Researcher: What surface does this nanobody cover on its target, a phage tail tube assembly chaperone from Latilactobacillus?

The target sequence is MVKINLNKELGIKKPFDVKRINKRVEAAYSFQLEGARFELLVEEVQNRTKNIDEKSEADMSEEEQKEIRDEVINFYEKQRDHLRNMMNYIIETVGLNKKQSELLEELEVDETSVLAGKIASIMMGANPDELEENPSPED

The starting nanobody is QVQLQESGGGLVQPGGSLRLSCAASGTDISMQIMGWYRQAPGKERELVASIAGFGRTKYAESVEGRFTISRDNVKNTLYLQMNSLKPEDTAMYYCRDILTLSWGQGTQVTVSS

Predicted structure:
């Protein structure tokens, strides 16, 4: 049993007691794998645009312009999907009720990403106390 | 269309600090891959820092630990905090929406005694 404290992020004062059963540990790894695939998409987009810059921005064809547009659409779809996966992962792993889940919808996307990553780390074996706003490791 | 306006460049002594800003319109920077690039005289334009979906950042080795990219999603503004500046950081700095291939006009940073 580990305690997950969401007071800082969501204003929920009571910590959650979460048992690290195999189902939740597997979900944490699956979530991290999906996140790694999203980061590979980010790298793919960055690398493709770098290659276009190196060739010539003035020489971009209609085919290249269409490819960029299609890439943008795909990126938005994957980004939306990743946001939903982060929110669902938090809700299901911690066991948020409907009212608490509505608090999660009010977070900024960057805050949601940090929270999802923290919970996944805890489920994979990280110490919850070391993930709080603690001083440097020498403390 | 996407418009990016940089500001905050200037002359600074070695070891000094500057904060660059990039005000964006026609795009929501929180949904993009945003970057700062620089071009020194006689050199190719190079990526200095990027910030992508959900706040993940990357830095060129030459600036890691000294520069910090950030954004204010409410103001739709991208930032580059540059600390411990060196003469080799002297360049024209450009804001870019990497996803849509849009550039700003640039702001000059000069690090000189």
């Amino acid at each position: 049993m580990v305690k997950i404290n969401l007071n800082k992020e969501l204003g929920i004062k009571k910590p959650f007691d979460v048992k690290r059963i195999n189902k939740r540990v597997e979900a944490a790894y699956s979530f991290q794998l999906e996140g790694a695939r999203f980061e590979l998409l980010v790298e793919e987009v960055q690398n493709r645009t770098k290659n276009i810059d190196e060739k010539s921005e003035a020489d971009m064809s209609e085919e290249e312009q269409k490819e960029i547009r299609d890439e943008v659409i795909n990126f938005y779809e994957k980004q939306r999907d990743h946001l939903r996966n982060m929110m669902n992962y938090i809700i299901e792993t911690v066991g948020l009720n409907k009212k608490q889940s509505e608090l999660l919808e009010e977070l900024e996307v960057d805050e949601t990403s940090v929270l999802a990553g923290k919970i996944a780390s805890i489920m994979m074996g990280a110490n919850p106390d070391e993930l709080e706003e603690n001083p440097s490791p020498e403390d | 269309q996407v418009q990016l306006q940089e500001s905050g460049g200037g002359l600074v002594q070695p070891g000094g600090s500057l904060r660059l800003s990039c005000a964006a319109s026609g795009t929501d920077i929180s949904m993009q891959i945003m970057g700062w690039y620089r071009q020194a005289p006689g050199k190719e334009r190079e990526l200095v820092a990027s910030i992508a979906g959900f706040g993940r950042t990357k830095y060129a080795e030459s600036v890691e630990g000294r520069f910090t990219i950030s954004r204010d999603n409410v103001k739709n503004t991208l930032y580059l905090q540059m600390n411990s500046l060196k003469p080799e950081d002297t360049a024209m700095y450009y804001c870019r929406d990497i996803l849509t291939l849009s550039w700003g006009q640039g702001t000059q940073v000069t690090v000189s005694s």

Modeller: It covers a mostly helical surface, with nonpolar patches among acidic and polar side chains. Every structure and outcome here is predicted, and none is measured. Numbering runs sequentially along each chain, without an antibody scheme.

Researcher: What does G53F+F54L+G55H+L99E do to the nanobody?

Modeller: It is predicted to weaken binding greatly, leaving no reliable pose. Originally, binder F54 nestles among target F38, Q79, H82, L83, M86, V109 and S113, while binder L99 meets target V72, F75 and Y76. Shrinking one, charging the other and enlarging two glycines could each hurt.

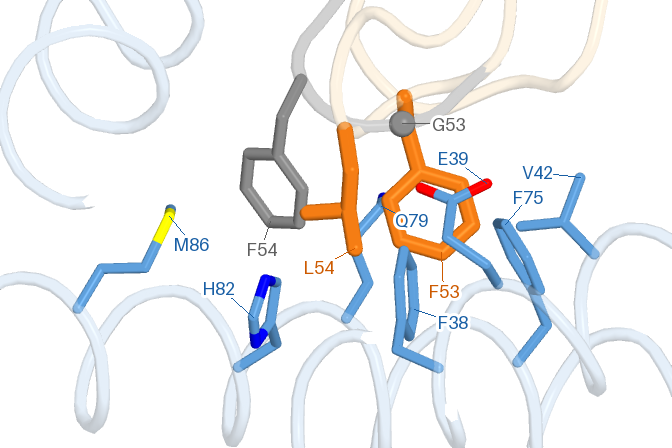
F54L and G53F overlaid on the earlier pose near target F38, Q79 and M86, with old side chains gray, new ones orange and target residues blue. Only one of the repeated predictions is pictured each time, with dashes for its possible hydrogen bonds; the discussion ignores those that don't recur across predictions.

Researcher: And Q32F+R56K+K58N+I98Q?

Modeller: The predicted effect is strongly negative, with no trustworthy placement. Phenylalanine cannot keep binder Q32's hydrogen bond to target Y76, nor asparagine binder K58's salt bridge to target E43. The cause remains unresolved.

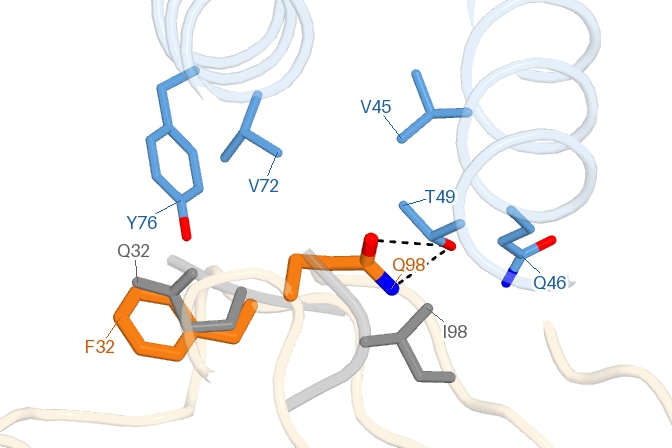
I98Q and Q32F with target Q46, T49 and Y76.

Researcher: How about I33G+K58E+I98L+L99I?

Modeller: This mutant is predicted to impair binding severely, and its position is uncertain. Glycine removes the side chain that lies against target V42, V45, Q46 and F75, while binder E58 might repel target E43.

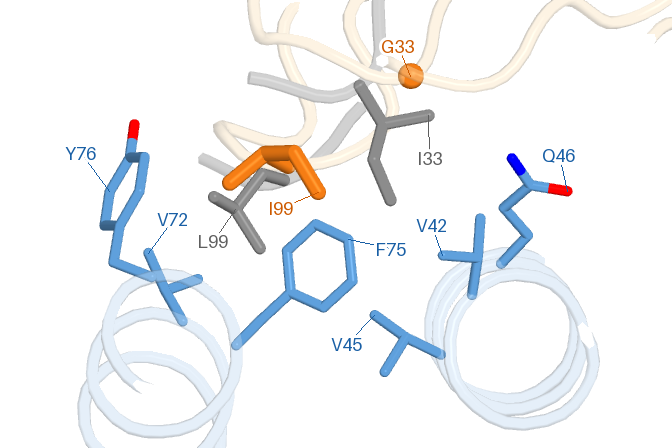
L99I and I33G with target V42, V45, F75 and Y76.

Researcher: What about M31L+I33L+G53A+L101R?

Modeller: It is predicted to diminish binding. Binder L31 loses contact with target Y76 and binder L33 with F75, while binder A53 leans on target Q79. Binder R101 gives up target T49 and M60, keeps I68 and forms a salt bridge with E71. The gains apparently fail to repay the lost packing.

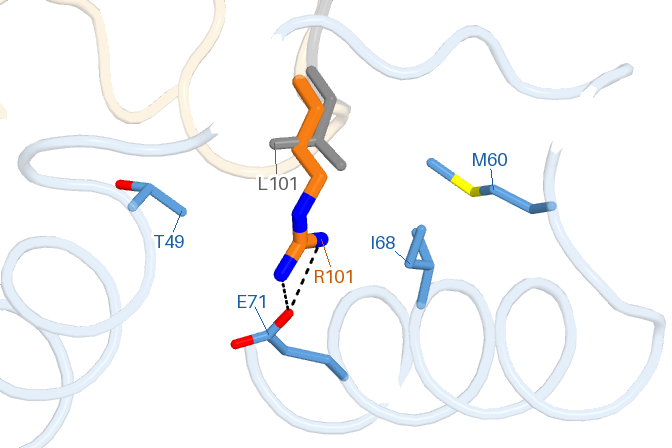
L101R with target T49, M60, I68 and E71.

Researcher: What does K58Y do alone?

Modeller: It is predicted to be very damaging. The salt bridge to target E43 disappears, and tyrosine finds no stable partner. The nanobody shifts, also losing the bridge from its R96 to target D53. Lysine may help hold this particular pose.

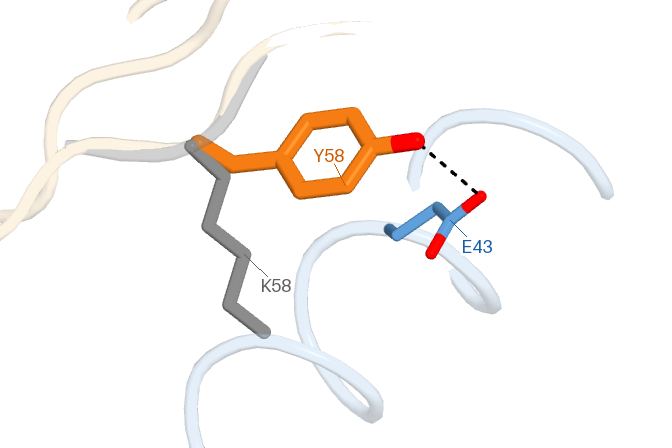
K58Y and target E43, with the old binder overlaid on the new pose.

Researcher: And M31L+I33S+G55H+K58Y?

Modeller: Binding is predicted to weaken sharply, with no dependable pose. Besides repeating K58Y, this mutant puts a small polar serine against target V42, V45 and F75, plausibly a poor match.

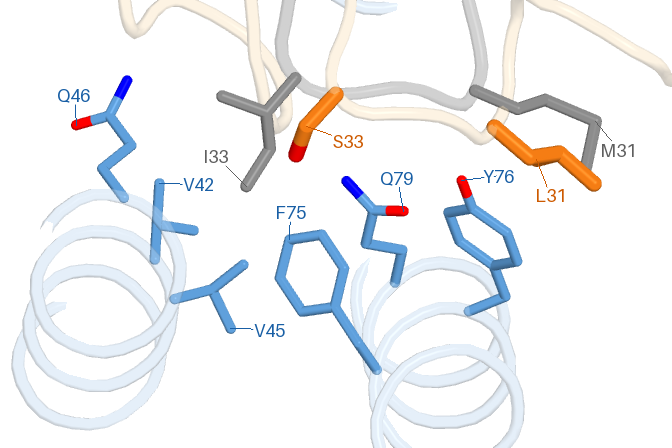
I33S and M31L with target V42, F75, Y76 and Q79.

Researcher: What about I33L by itself?

Modeller: The predicted effect is heavily negative. Leucine keeps target V42, V45 and Q46 but loses F75. Binder R96 also trades its bridge to target D53 for hydrogen bonds to the target backbone. Side-chain branching may matter, though the contacts don't explain why this fares worse than the earlier combination containing it.

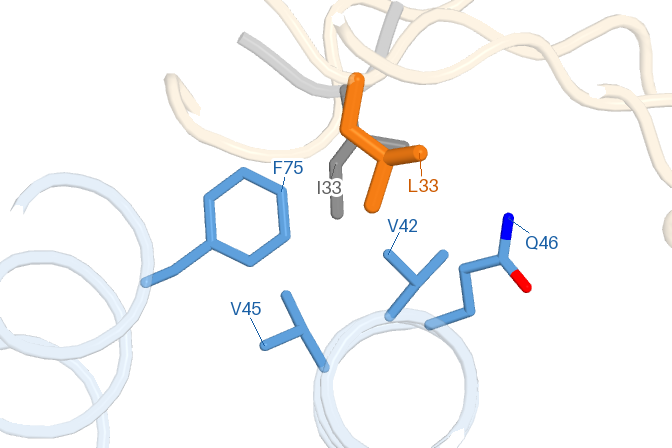
I33L with target V42, V45, Q46 and F75.

Researcher: And F54L by itself?

Modeller: It is predicted to impair binding greatly, and no convincing pose remains. Leucine is still nonpolar, so the pocket around target F38, L83 and M86 probably needs the size and flat shape of phenylalanine.

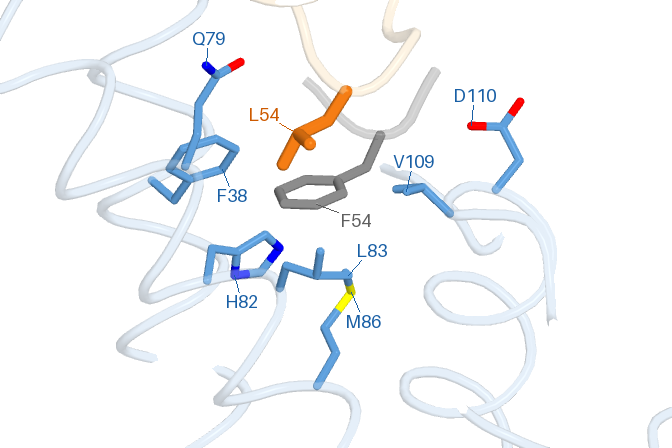
F54L with target F38, H82, L83 and M86.

Researcher: How does M31Y+F54E+G55Y+I98S fare?

Modeller: It is predicted to be severely damaging, with no credible placement. Glutamate brings charge to that largely nonpolar pocket, and serine offers less surface than binder I98 does against target Q46 and T49. Neither is tested separately.

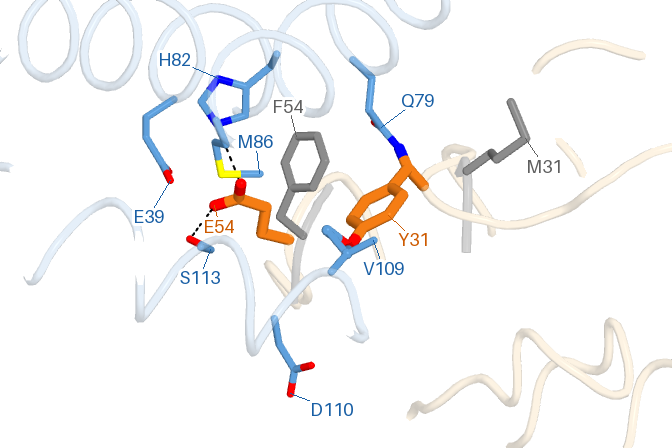
F54E and M31Y with target Q79, H82, M86 and D110.

Researcher: And M31Y+F54M+R96F+L101S?

Modeller: This is predicted to diminish binding drastically, leaving the pose undetermined. The binder loses its F54 ring, the charge that pairs with target D53, and the leucine touching target T49, M60 and I68. Any could contribute.

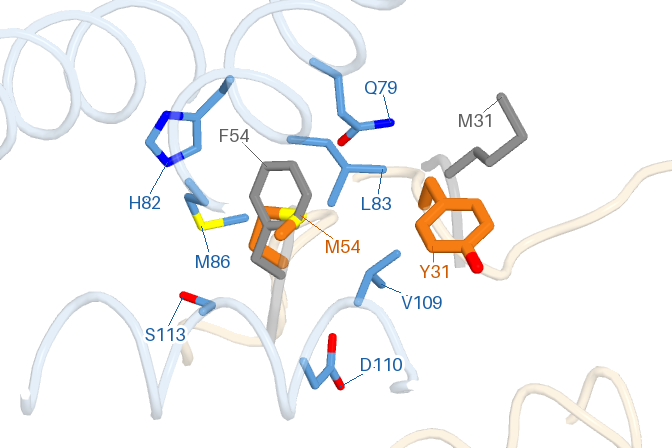
F54M and M31Y overlaid on the earlier pose near target Q79, M86 and V109.

Researcher: What about I33Q+S50D+G53Y+G55A?

Modeller: The predicted effect is very negative, again without a reliable pose. Binder position 33 turns polar, and the serine that hydrogen-bonds to target Q46 turns acidic. Replacing both glycines may also crowd or strain CDR2.

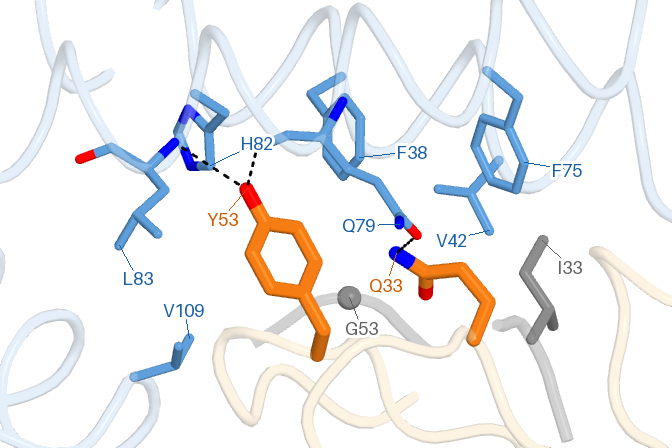
I33Q and G53Y with target F38, V42, F75 and Q79.

Researcher: And M31R+F54W+L99D+L101K?

Modeller: It is predicted to weaken binding profoundly, and no placement is convincing. Three nonpolar binder residues become charged, including the one facing target V72, F75 and Y76. Tryptophan might overfill the F54 pocket, but this mutant cannot establish that.

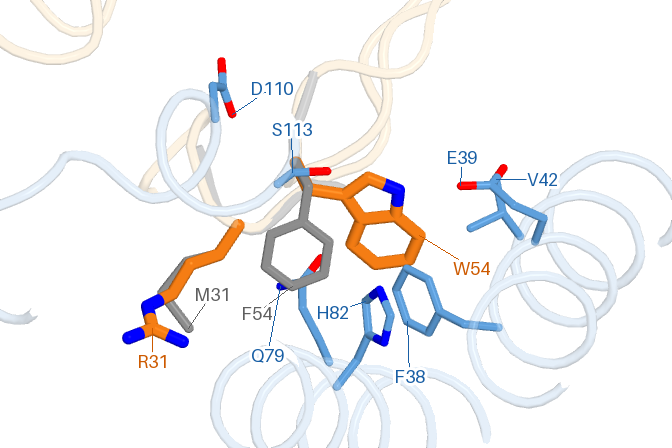
F54W and M31R overlaid on the earlier pose near target F38, Q79 and H82.

Researcher: What does M31F do?

Modeller: It is predicted to be tolerated, with essentially no change. Contact with target Y76 goes, but the backbone hydrogen bond to target Q79 survives, perhaps making this side chain less important. The starting nanobody remains the best design so far.

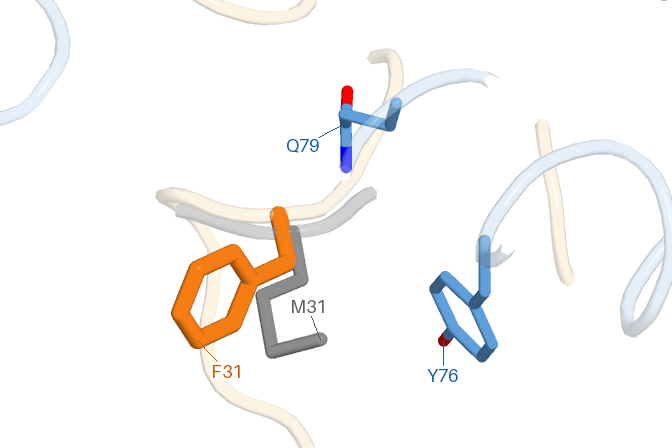
M31F with target Y76 and Q79.

Researcher: And R56I?

Modeller: It is predicted to strengthen binding. Arginine forms a salt bridge with target E39, whereas isoleucine rests against F38, E39 and V42. Binder F54 gains backbone hydrogen bonds to target D110 and S113, while binder G55 loses its bond to D110, and R71 and R96 lose their salt bridges. Covering nonpolar surface seems to outweigh those losses. This becomes the best design so far.

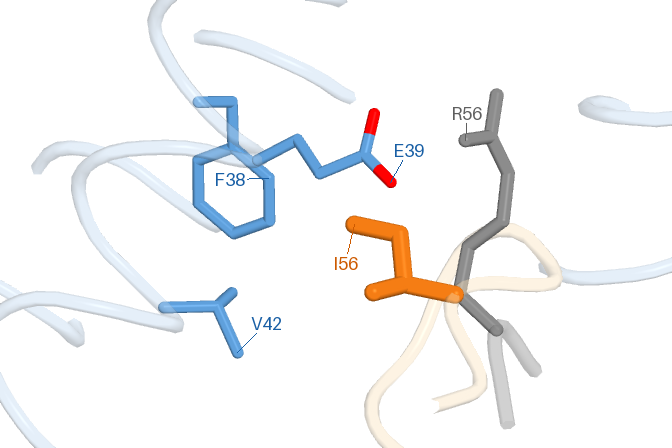
R56I with target F38, E39 and V42.

Researcher: With R56I kept, what does I33L+G55Q+R96G+L101S do?

Modeller: It is predicted to impair binding severely. Binder Q55 touches target D110, but binder G96 and S101 lose their hold around target T49. The pose shifts, and binder L33 retains only target V45 and F75. Shortening the CDR3 side chains may remove needed support.

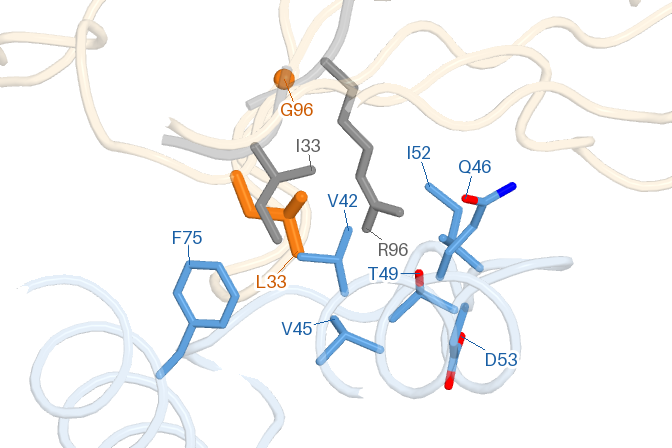
I33L and R96G with target V45, T49, D53 and F75.

Researcher: And M31L+G53A+K58Y+L101R, also on the R56I design?

Modeller: It is predicted to boost binding, and all four changes are kept. Binder L31 exchanges target Y76 for V109 and retains its bond to Q79, while binder A53 makes only glancing contact. Binder Y58 lies against target Q46 and K50, and binder R101 moves from target T49, I52 and I68 to M60. Framework Y37 gains target T49 and I52, though binder I33 loses V42 and Q46.

No single change can take the credit. K58Y alone is predicted to harm the starting design, but in the R56I design the lysine already lacks its bridge to target E43, so replacing it may cost less.

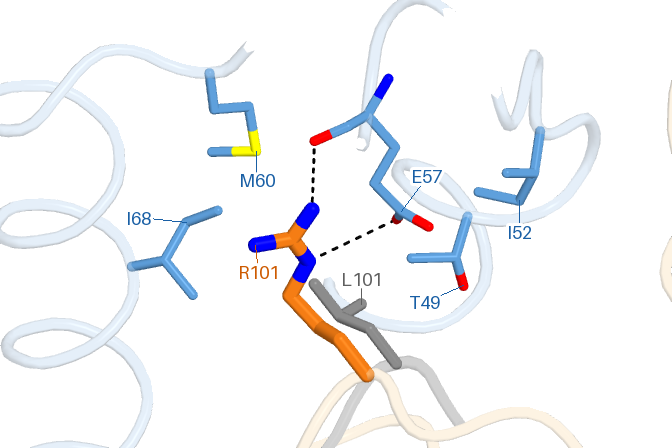
L101R with target T49, I52, M60 and I68.

Researcher: Which design is best overall?

Modeller: The one carrying M31L+G53A+R56I+K58Y+L101R. It has a confidently modelled interface and is predicted to bind far better than the start.

Its sequence is QVQLQESGGGLVQPGGSLRLSCAASGTDISLQIMGWYRQAPGKERELVASIAAFGITYYAESVEGRFTISRDNVKNTLYLQMNSLKPEDTAMYYCRDILTRSWGQGTQVTVSS

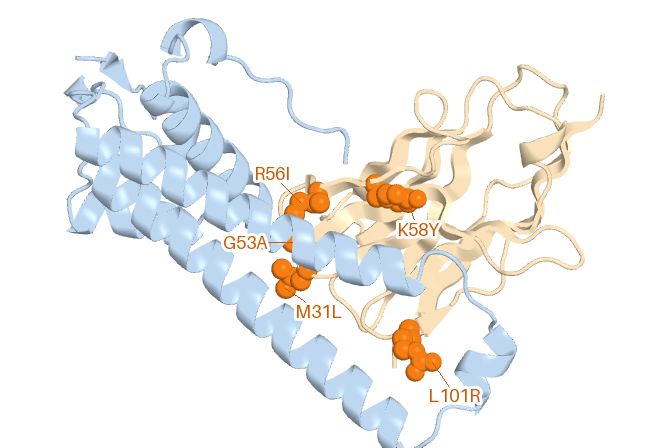
The whole final complex, with the target pale blue, the binder pale orange and changed side chains as orange spheres.

Researcher: So what does this target want from a binder?

Modeller: The predictions favor phenylalanine at binder position 54, in the pocket around target F38, L83 and M86, and isoleucine at 33, against target V45 and F75. They favor a nonpolar side chain at 56, covering target F38 and V42. Binder L99 stays against target V72, F75 and Y76, though it is never changed alone.

Around that core, the best model has hydrogen bonds from binder Q32 and S50 to target Y76 and Q46, and salt bridges from binder R45, R71 and R96 to target E54, D110 and E57. Binder framework residues Y37, L47 and W103 cover target residues around K50 and I52. Binder position 31 accepts several nonpolar side chains, while tyrosine at 58 appears to depend on context.

The predictions argue against even conservative swaps to leucine at 33 or 54 and, more tentatively, against charges in the nonpolar patches or bulky replacements for the CDR2 glycines.